# Reshaping a Minibinder Interface, Mutation by Mutation

Target, the LA2681-like HEPN domain-containing protein from Psychrobacter: MEINECEGKFWNSDSFHYYLESEDTWDVDKYWDLEYSLIKLSKYLNDKNMIEKNLARNIYYLGNSINNLVYAHRSSTVAWTWKFDTYRYSEDDIDYCIDRFNHLMRVLWQAGSYNHEESINFFRENPLFKDI

Starting design, a 71-residue minibinder: MPKLSRAELAVALRKAQTLDDRIEVGEAIIQYYEDHPEALAAPDDAPVDGVTAKDRRGLKKRYIVAKGMLQ

Folding the sequences together gives this model.
């Protein structure tokens, strides 16, 4: 993933984040697309000893925004929540995705890690993983 | 961005491509509802000024979440 591609994948009106924030929808297929993009970004960054400041801003704000929306959904004091496809998925499936997302956000910062391939293989359940 | 209508804000939100776009549109949405608190209080099914009920709900929710996060 090139740096200029990640902003659209993070924020545009087709993105997981846009559907979560603006359509009140946890779209699991779009979640997998975001996760796939972040895995590719992790592979791109693994051999770098520096990160471009705007890319770092985007990663930070993405993680912060998704976790604030998770907090809002779980809070009884915020008048906001999301919907999801309950025919295909349970709330436990969504919670698993949240755990995966936060783990992957930590993996992104493991530049030069000798365990990077093991870290990435954790995400092999992603339906798009074979295309990595 | 003091000049955007709600319809224009909904379009701008859908067109945002970058982090800076998202921040700028979000600030404009916050400013709109601070300048027009009656629009925030209006029922979601009220007649609208060229804004769909969906877009109106989306803009209001963006404002509510943004205000909650600024605490």

The structures and effects described here were computed, not measured; each effect comes from comparing a prediction model's interface scores for two designs.

## D20N

Binding verdict for D20N in the binder: predicted to hold steady, with the mutant about level with its parent, the starting design. D20 sat on helix 2 of the binder, where it formed a salt bridge with the target's R57. N20 kept a hydrogen bond to that arginine but gave up the charge. The likely reason for the small effect is that asparagine, though neutral, is close to aspartate in size and still polar. The mutation was not carried forward, so D20 stayed.

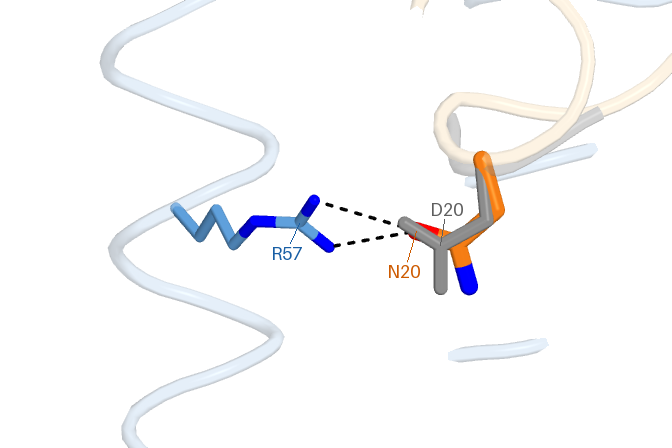
D20N in the binder, with the old side chain in gray, the new one in orange and the target's R57 in blue. These views use one predicted model apiece and draw its polar contacts as dashes; the text goes by what most predictions agree on, which may be fewer bonds.

## R22Y

R22Y, within the binding region of the binder, was predicted to favor binding to the target, and by a large margin. In the parent, R22 on helix 2 packed against the target's W11 and H17, paired with E21 through a salt bridge and hydrogen-bonded to S65. Y22 gave up the polar contacts and packed on W11, H17 and E21. An aromatic ring probably suits a surface formed by a tryptophan and a histidine better than a flexible charged chain does. The whole pose also shifted: the binder's R14 and Q17 gained contacts with the target, while K54 lost its salt bridge with E23, so the gain cannot be assigned to the ring alone. This mutant became the new parent.

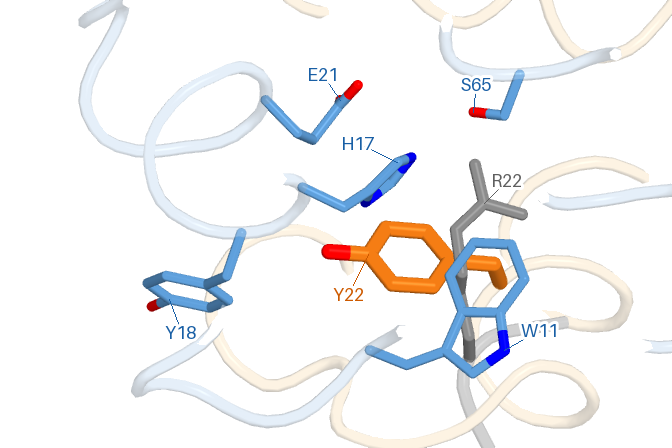
R22Y in the binder, with the target's W11, H17, Y18, E21 and S65.

## Y22F

In simulations of the complex with the target, the Y22F mutant was predicted to bind far less favorably than the parent. The mutation removed only the hydroxyl group from the new tyrosine. F22 still packed on the target's W11, H17 and E21, yet nearby the binder's R62 lost its hydrogen bond to S65 and M69 lost its packing on N64. The tyrosine had no direct hydrogen bond to the target in the parent model, so the contacts do not fully explain so large a drop. A tentative inference is that the polar hydroxyl helped at this partly polar site. Y22 was kept.

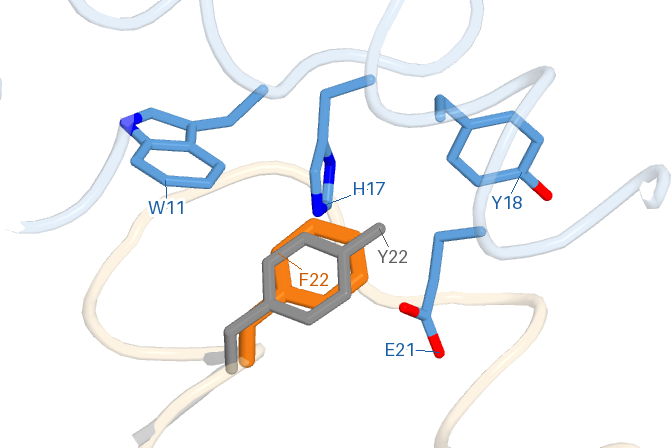
Y22F in the binder, with the target's W11, H17, Y18 and E21.

## L19F

When L19F was introduced into the parent, binding to the target was predicted to be greatly weakened. L19, on helix 2, had packed among the target's W11, R57, N58 and Y61. The model could not place F19 reliably, so no replacement contacts can be described. The larger, flat ring may not have fitted the space that leucine filled. L19 was retained.

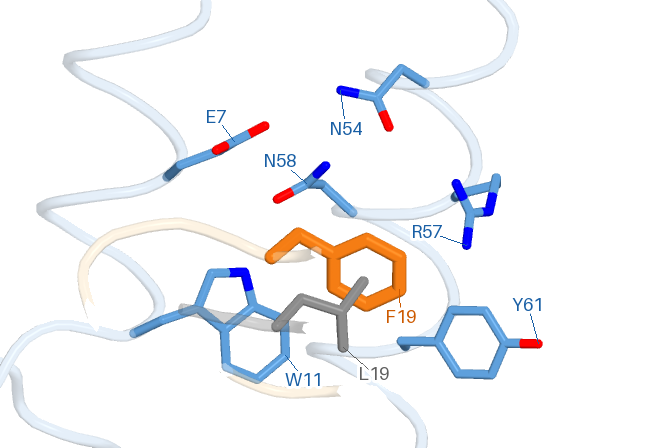
L19F in the binder, with the target's E7, W11, N54, R57, N58 and Y61.

## Q17L + Y22F + K60W

The effect of Q17L + Y22F + K60W on the target was a probable impairment, of plain size in the model. In the binder's loop before helix 2, Q17 had packed on the target's N12 and hydrogen-bonded to the backbone of S13; L17 only packed on those two residues. F22 kept W11 and H17 but lost E21. On helix 3, K60 had made no steady contact, whereas W60 packed on A72 and W80. Extra packing therefore did not rescue the set. Y22F had already been unfavorable alone, but the shares of the other two mutations cannot be separated. None was kept.

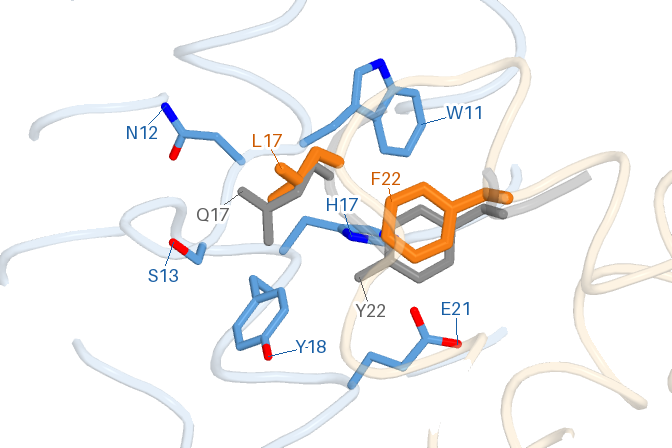
Q17L and Y22F in the binder, with the target's W11, N12, S13, H17, Y18 and E21.

## A16L

Introduce A16L and what the model gave was a large decline in binding. A16 lay in the same binder loop and only grazed the target's W11 and Y18. L16 packed on Y18, and Y22 even gained hydrogen bonds to H17 and to the backbone of W11. Against that, Q17 lost its side-chain bond to the backbone of S13, and R62 lost its bond to S65. A bulkier side chain probably crowded this close-fitting loop, though the mixed contacts do not settle the matter. A16 remained.

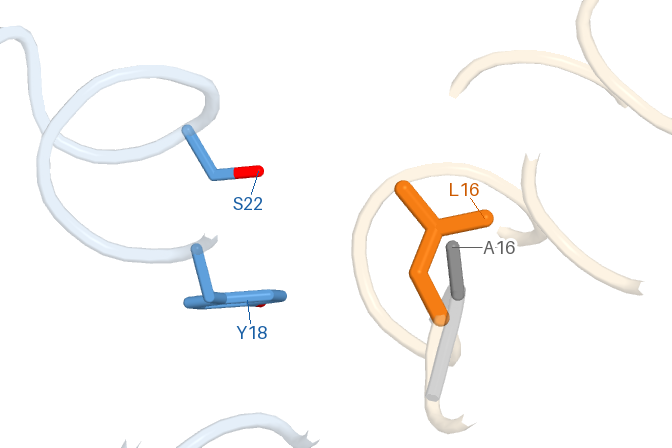
A16L in the binder, with the target's Y18 and S22.

## L19T + R57Q + R62K

Binding verdict for L19T + R57Q + R62K in the binder: predicted to be much worse. In the parent, L19 packed on the target's W11, R57, N58 and Y61. On helix 3, the binder's own R57 packed on the target's A79, while R62 formed a salt bridge with E21 and a hydrogen bond to S65. None of the three new side chains could be placed with confidence. Threonine is smaller and more polar than leucine, which may have cost packing, but the three effects were not isolated. The parent was unchanged.

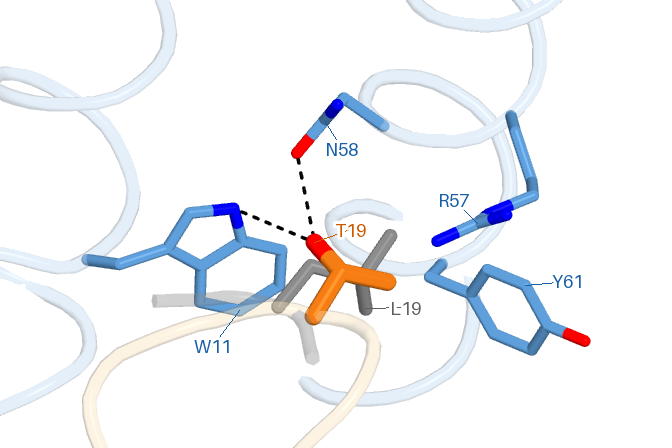
L19T in the binder, with the target's W11, R57, N58 and Y61.

## R57E + K60H + I64L

R57E + K60H + I64L, within the binding region of the binder, was predicted to disfavor binding to the target strongly. All three positions lie on helix 3. R57 had packed on the target's A79 and I64 on V78, while K60 had no steady partner; none of the replacements found one either. The pose shifted, and R14 and Q17 lost their contacts with the target, although K54 regained a salt bridge with E23. R57E put a negative charge near an acidic part of the target, a plausible but unisolated cause. All three mutations were dropped.

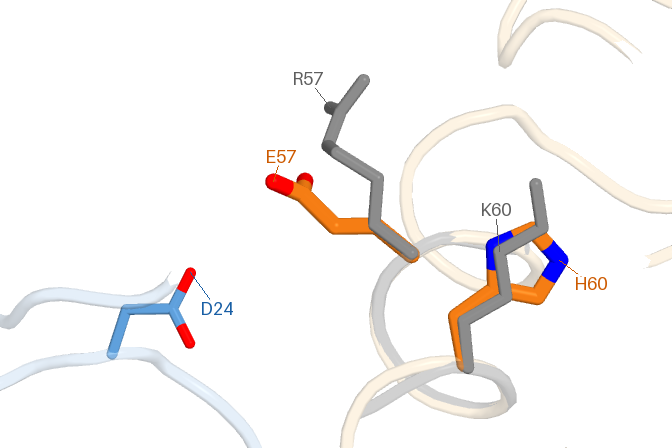
R57E and K60H in the binder, with the old binder laid onto the new pose and the target's D24 shown.

## G58A

In simulations of the complex, the G58A mutant was predicted to bind more favorably than the parent, by a plain margin. G58, on helix 3, had made no steady contact; A58 packed on the target's E21. The R14 side chain also gained a hydrogen bond to Y18, another to the backbone of S22 and a salt bridge with E23, while Y22 no longer packed on E21. The small added methyl group probably filled space without crowding its neighbors. G58A was carried forward.

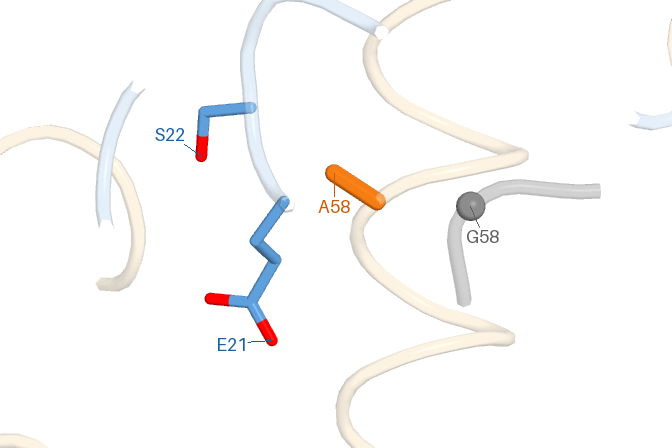
G58A in the binder, with the target's E21 and S22.

## D20Y

When D20Y was introduced into the new parent, binding to the target was predicted to be weakened. D20 had formed its salt bridge with the target's R57, but Y20 made no steady contact. R14 also lost its side-chain hydrogen bonds to Y18 and to the backbone of S22. Tyrosine has no negative charge to pair with the arginine, which probably mattered; the smaller, polar asparagine had at least kept a hydrogen bond there. D20 stayed.

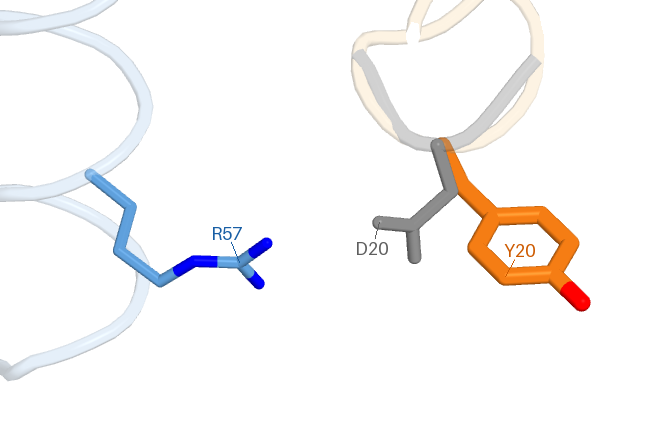
D20Y in the binder, with the target's R57.

## A39E

The effect of A39E on the target was a probable wash. A39 sat in a loop of the binder and had no steady contact with the target, and neither did E39. With no partner nearby, the added charge presumably had little to act on. The parent kept A39.

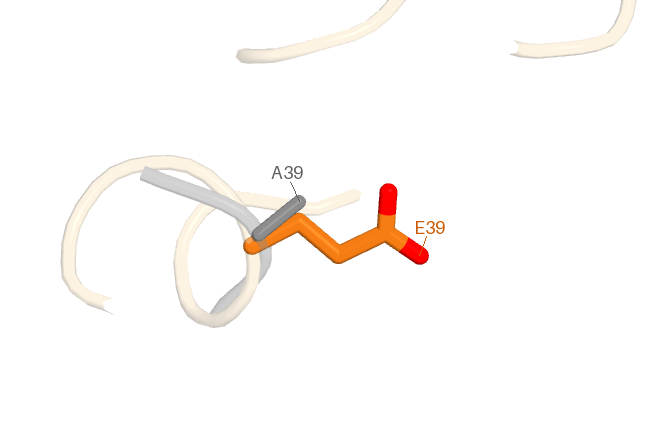
A39E in the binder, with no target residue close enough to be drawn.

## R6L + K60I + G68S

Introduce R6L + K60I + G68S and what the model gave was a plain improvement in binding. On helix 1, neither R6 nor L6 had a steady contact. On helix 3, K60 had packed on the target's W80, and I60 did the same. G68 had touched nothing, whereas S68 hydrogen-bonded to N64 and N68. M69 regained its packing on N64, while the L19 backbone lost its hydrogen bond to E7. The serine's polar side chain, suited to two asparagines, offers the clearest explanation, but the mutations were not tested separately. All three entered the parent.

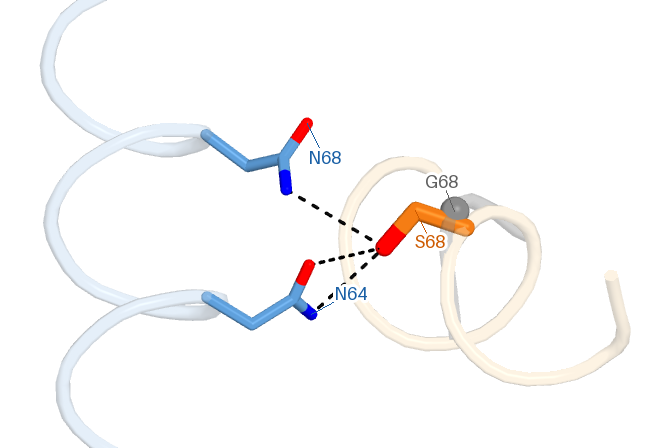
G68S in the binder, with the target's N64 and N68.

## Y22K

Binding verdict for Y22K in the binder: predicted to be much worse. Y22 had packed on the target's W11 and H17 and hydrogen-bonded to the backbone of W11. K22 still packed on both residues and gained a salt bridge with E21, but R14 lost its side-chain contacts with Y18, S22 and E23. The new charge pair evidently did not compensate in the model, perhaps because lysine has no aromatic ring to set against W11 and H17. Y22 was retained.

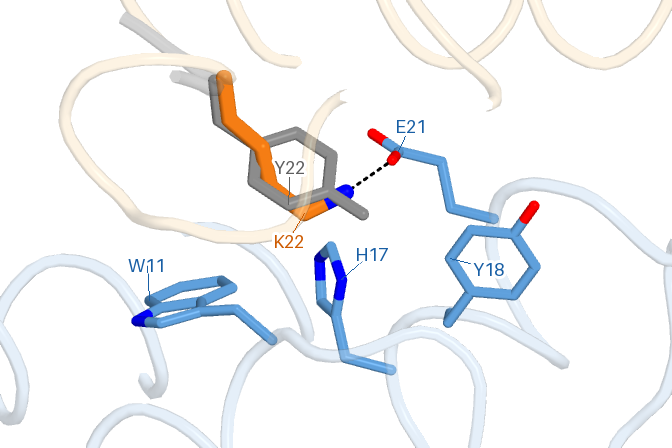
Y22K in the binder, with the target's W11, H17, Y18 and E21.

## L19P

L19P, within the binding region of the binder, was predicted to disfavor binding to the target strongly. L19 had packed on the target's W11, R57, N58 and Y61; P19 kept only W11 and Y61. R14 again lost its side-chain contacts with Y18, S22 and E23. Proline's compact, rigid ring probably could not fill the space as leucine's flexible chain did. The parent kept L19.

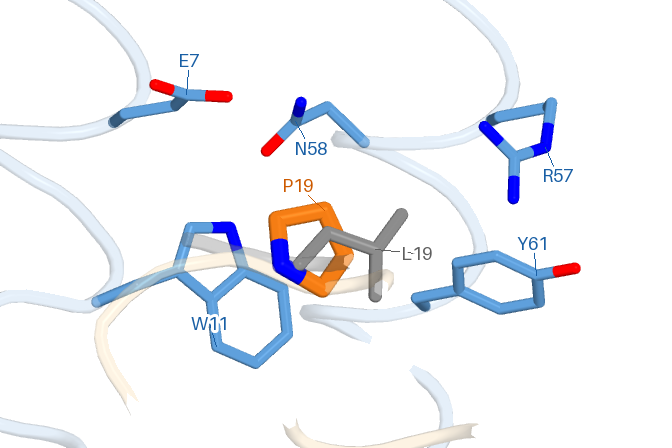
L19P in the binder, with the target's E7, W11, R57, N58 and Y61.

## R14K + A16H + I64M

In simulations of the complex, the R14K + A16H + I64M mutant was predicted to bind less favorably than the parent. On helix 1, R14 had bonded to the target's Y18, S22 and E23, whereas K14 only packed on Y18. H16 gained packing on W11 and a hydrogen bond to its backbone, and M64 packed on Y71 and A72. The loss of the arginine's polar contacts may have outweighed these gains, but the three mutations were not separated. None was adopted.

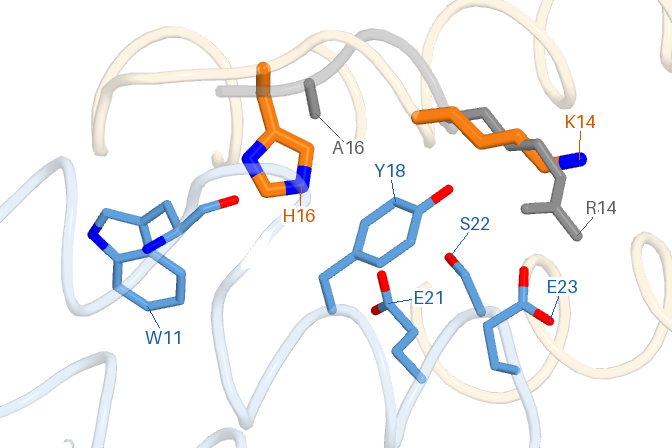
R14K and A16H in the binder, with the target's W11, Y18, E21, S22 and E23.

## L19W

When L19W was introduced into the parent, binding to the target was predicted to be weakened. W19 still packed on the target's W11 and Y61 but lost R57 and N58. Elsewhere, R14 lost its side-chain hydrogen bond to Y18, and R62 lost its bond to S65. Tryptophan's bulk was probably too great for the space leucine occupied. L19 stayed in place.

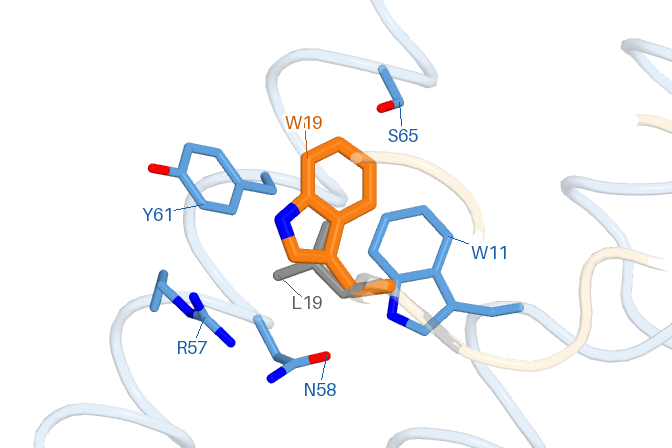
L19W in the binder, with the target's W11, R57, N58, Y61 and S65.

## The Final Design

The best design overall was the R6L + K60I + G68S mutant, which also carried R22Y and G58A. It was predicted to bind far better than the starting design.

Final design: MPKLSLAELAVALRKAQTLDDYIEVGEAIIQYYEDHPEALAAPDDAPVDGVTAKDRRALIKRYIVAKSMLQ

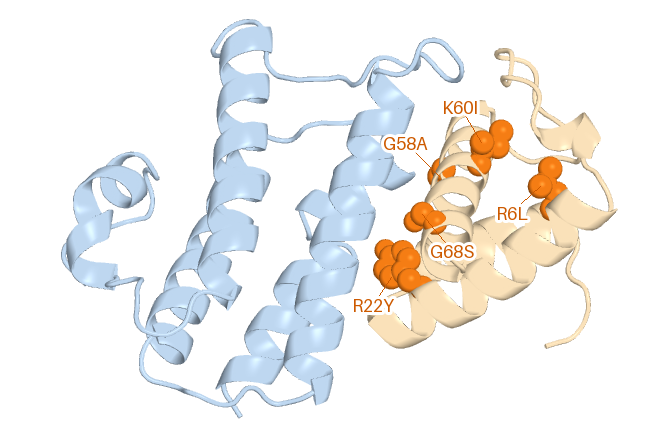
The whole final complex, with the target in pale blue, the binder in pale orange and the side chains that differ from the start as orange spheres.

## What This Target Wants from a Binder

The predictions favor a leucine at binder position 19, packed among the target's W11, R57, N58 and Y61. Phenylalanine, proline and tryptophan each scored worse there, and threonine did so as part of a set. Being hydrophobic is not enough; size and shape appear to matter too.

Position 22 favors tyrosine beside W11 and H17. Arginine, lysine and phenylalanine all fared much worse in direct comparisons, so neither a charge nor a bare ring seems to substitute for an aromatic ring with a hydroxyl.

Position 20, facing the target's R57, favors a compact polar side chain: aspartate and asparagine were nearly equal, while tyrosine was worse. Position 58 favors alanine over glycine, and position 16 is best left small, since leucine was clearly unfavorable there.

Around the target's acidic E21, E23 and D24, the final model relies on the binder's R14, K54, R57, K61 and R62. Keeping these positive charges is sensible, but the evidence is indirect: changes at 14, 57 and 62 were tested only in groups, and 54 and 61 were never changed. Likewise, isoleucine at 60, against W80, and serine at 68, near N64 and N68, arrived together with R6L, so their separate value remains open.

The main things to avoid are bulk in close-fitting places, loss of leucine 19, and the assumption that one new contact will repay several lost ones.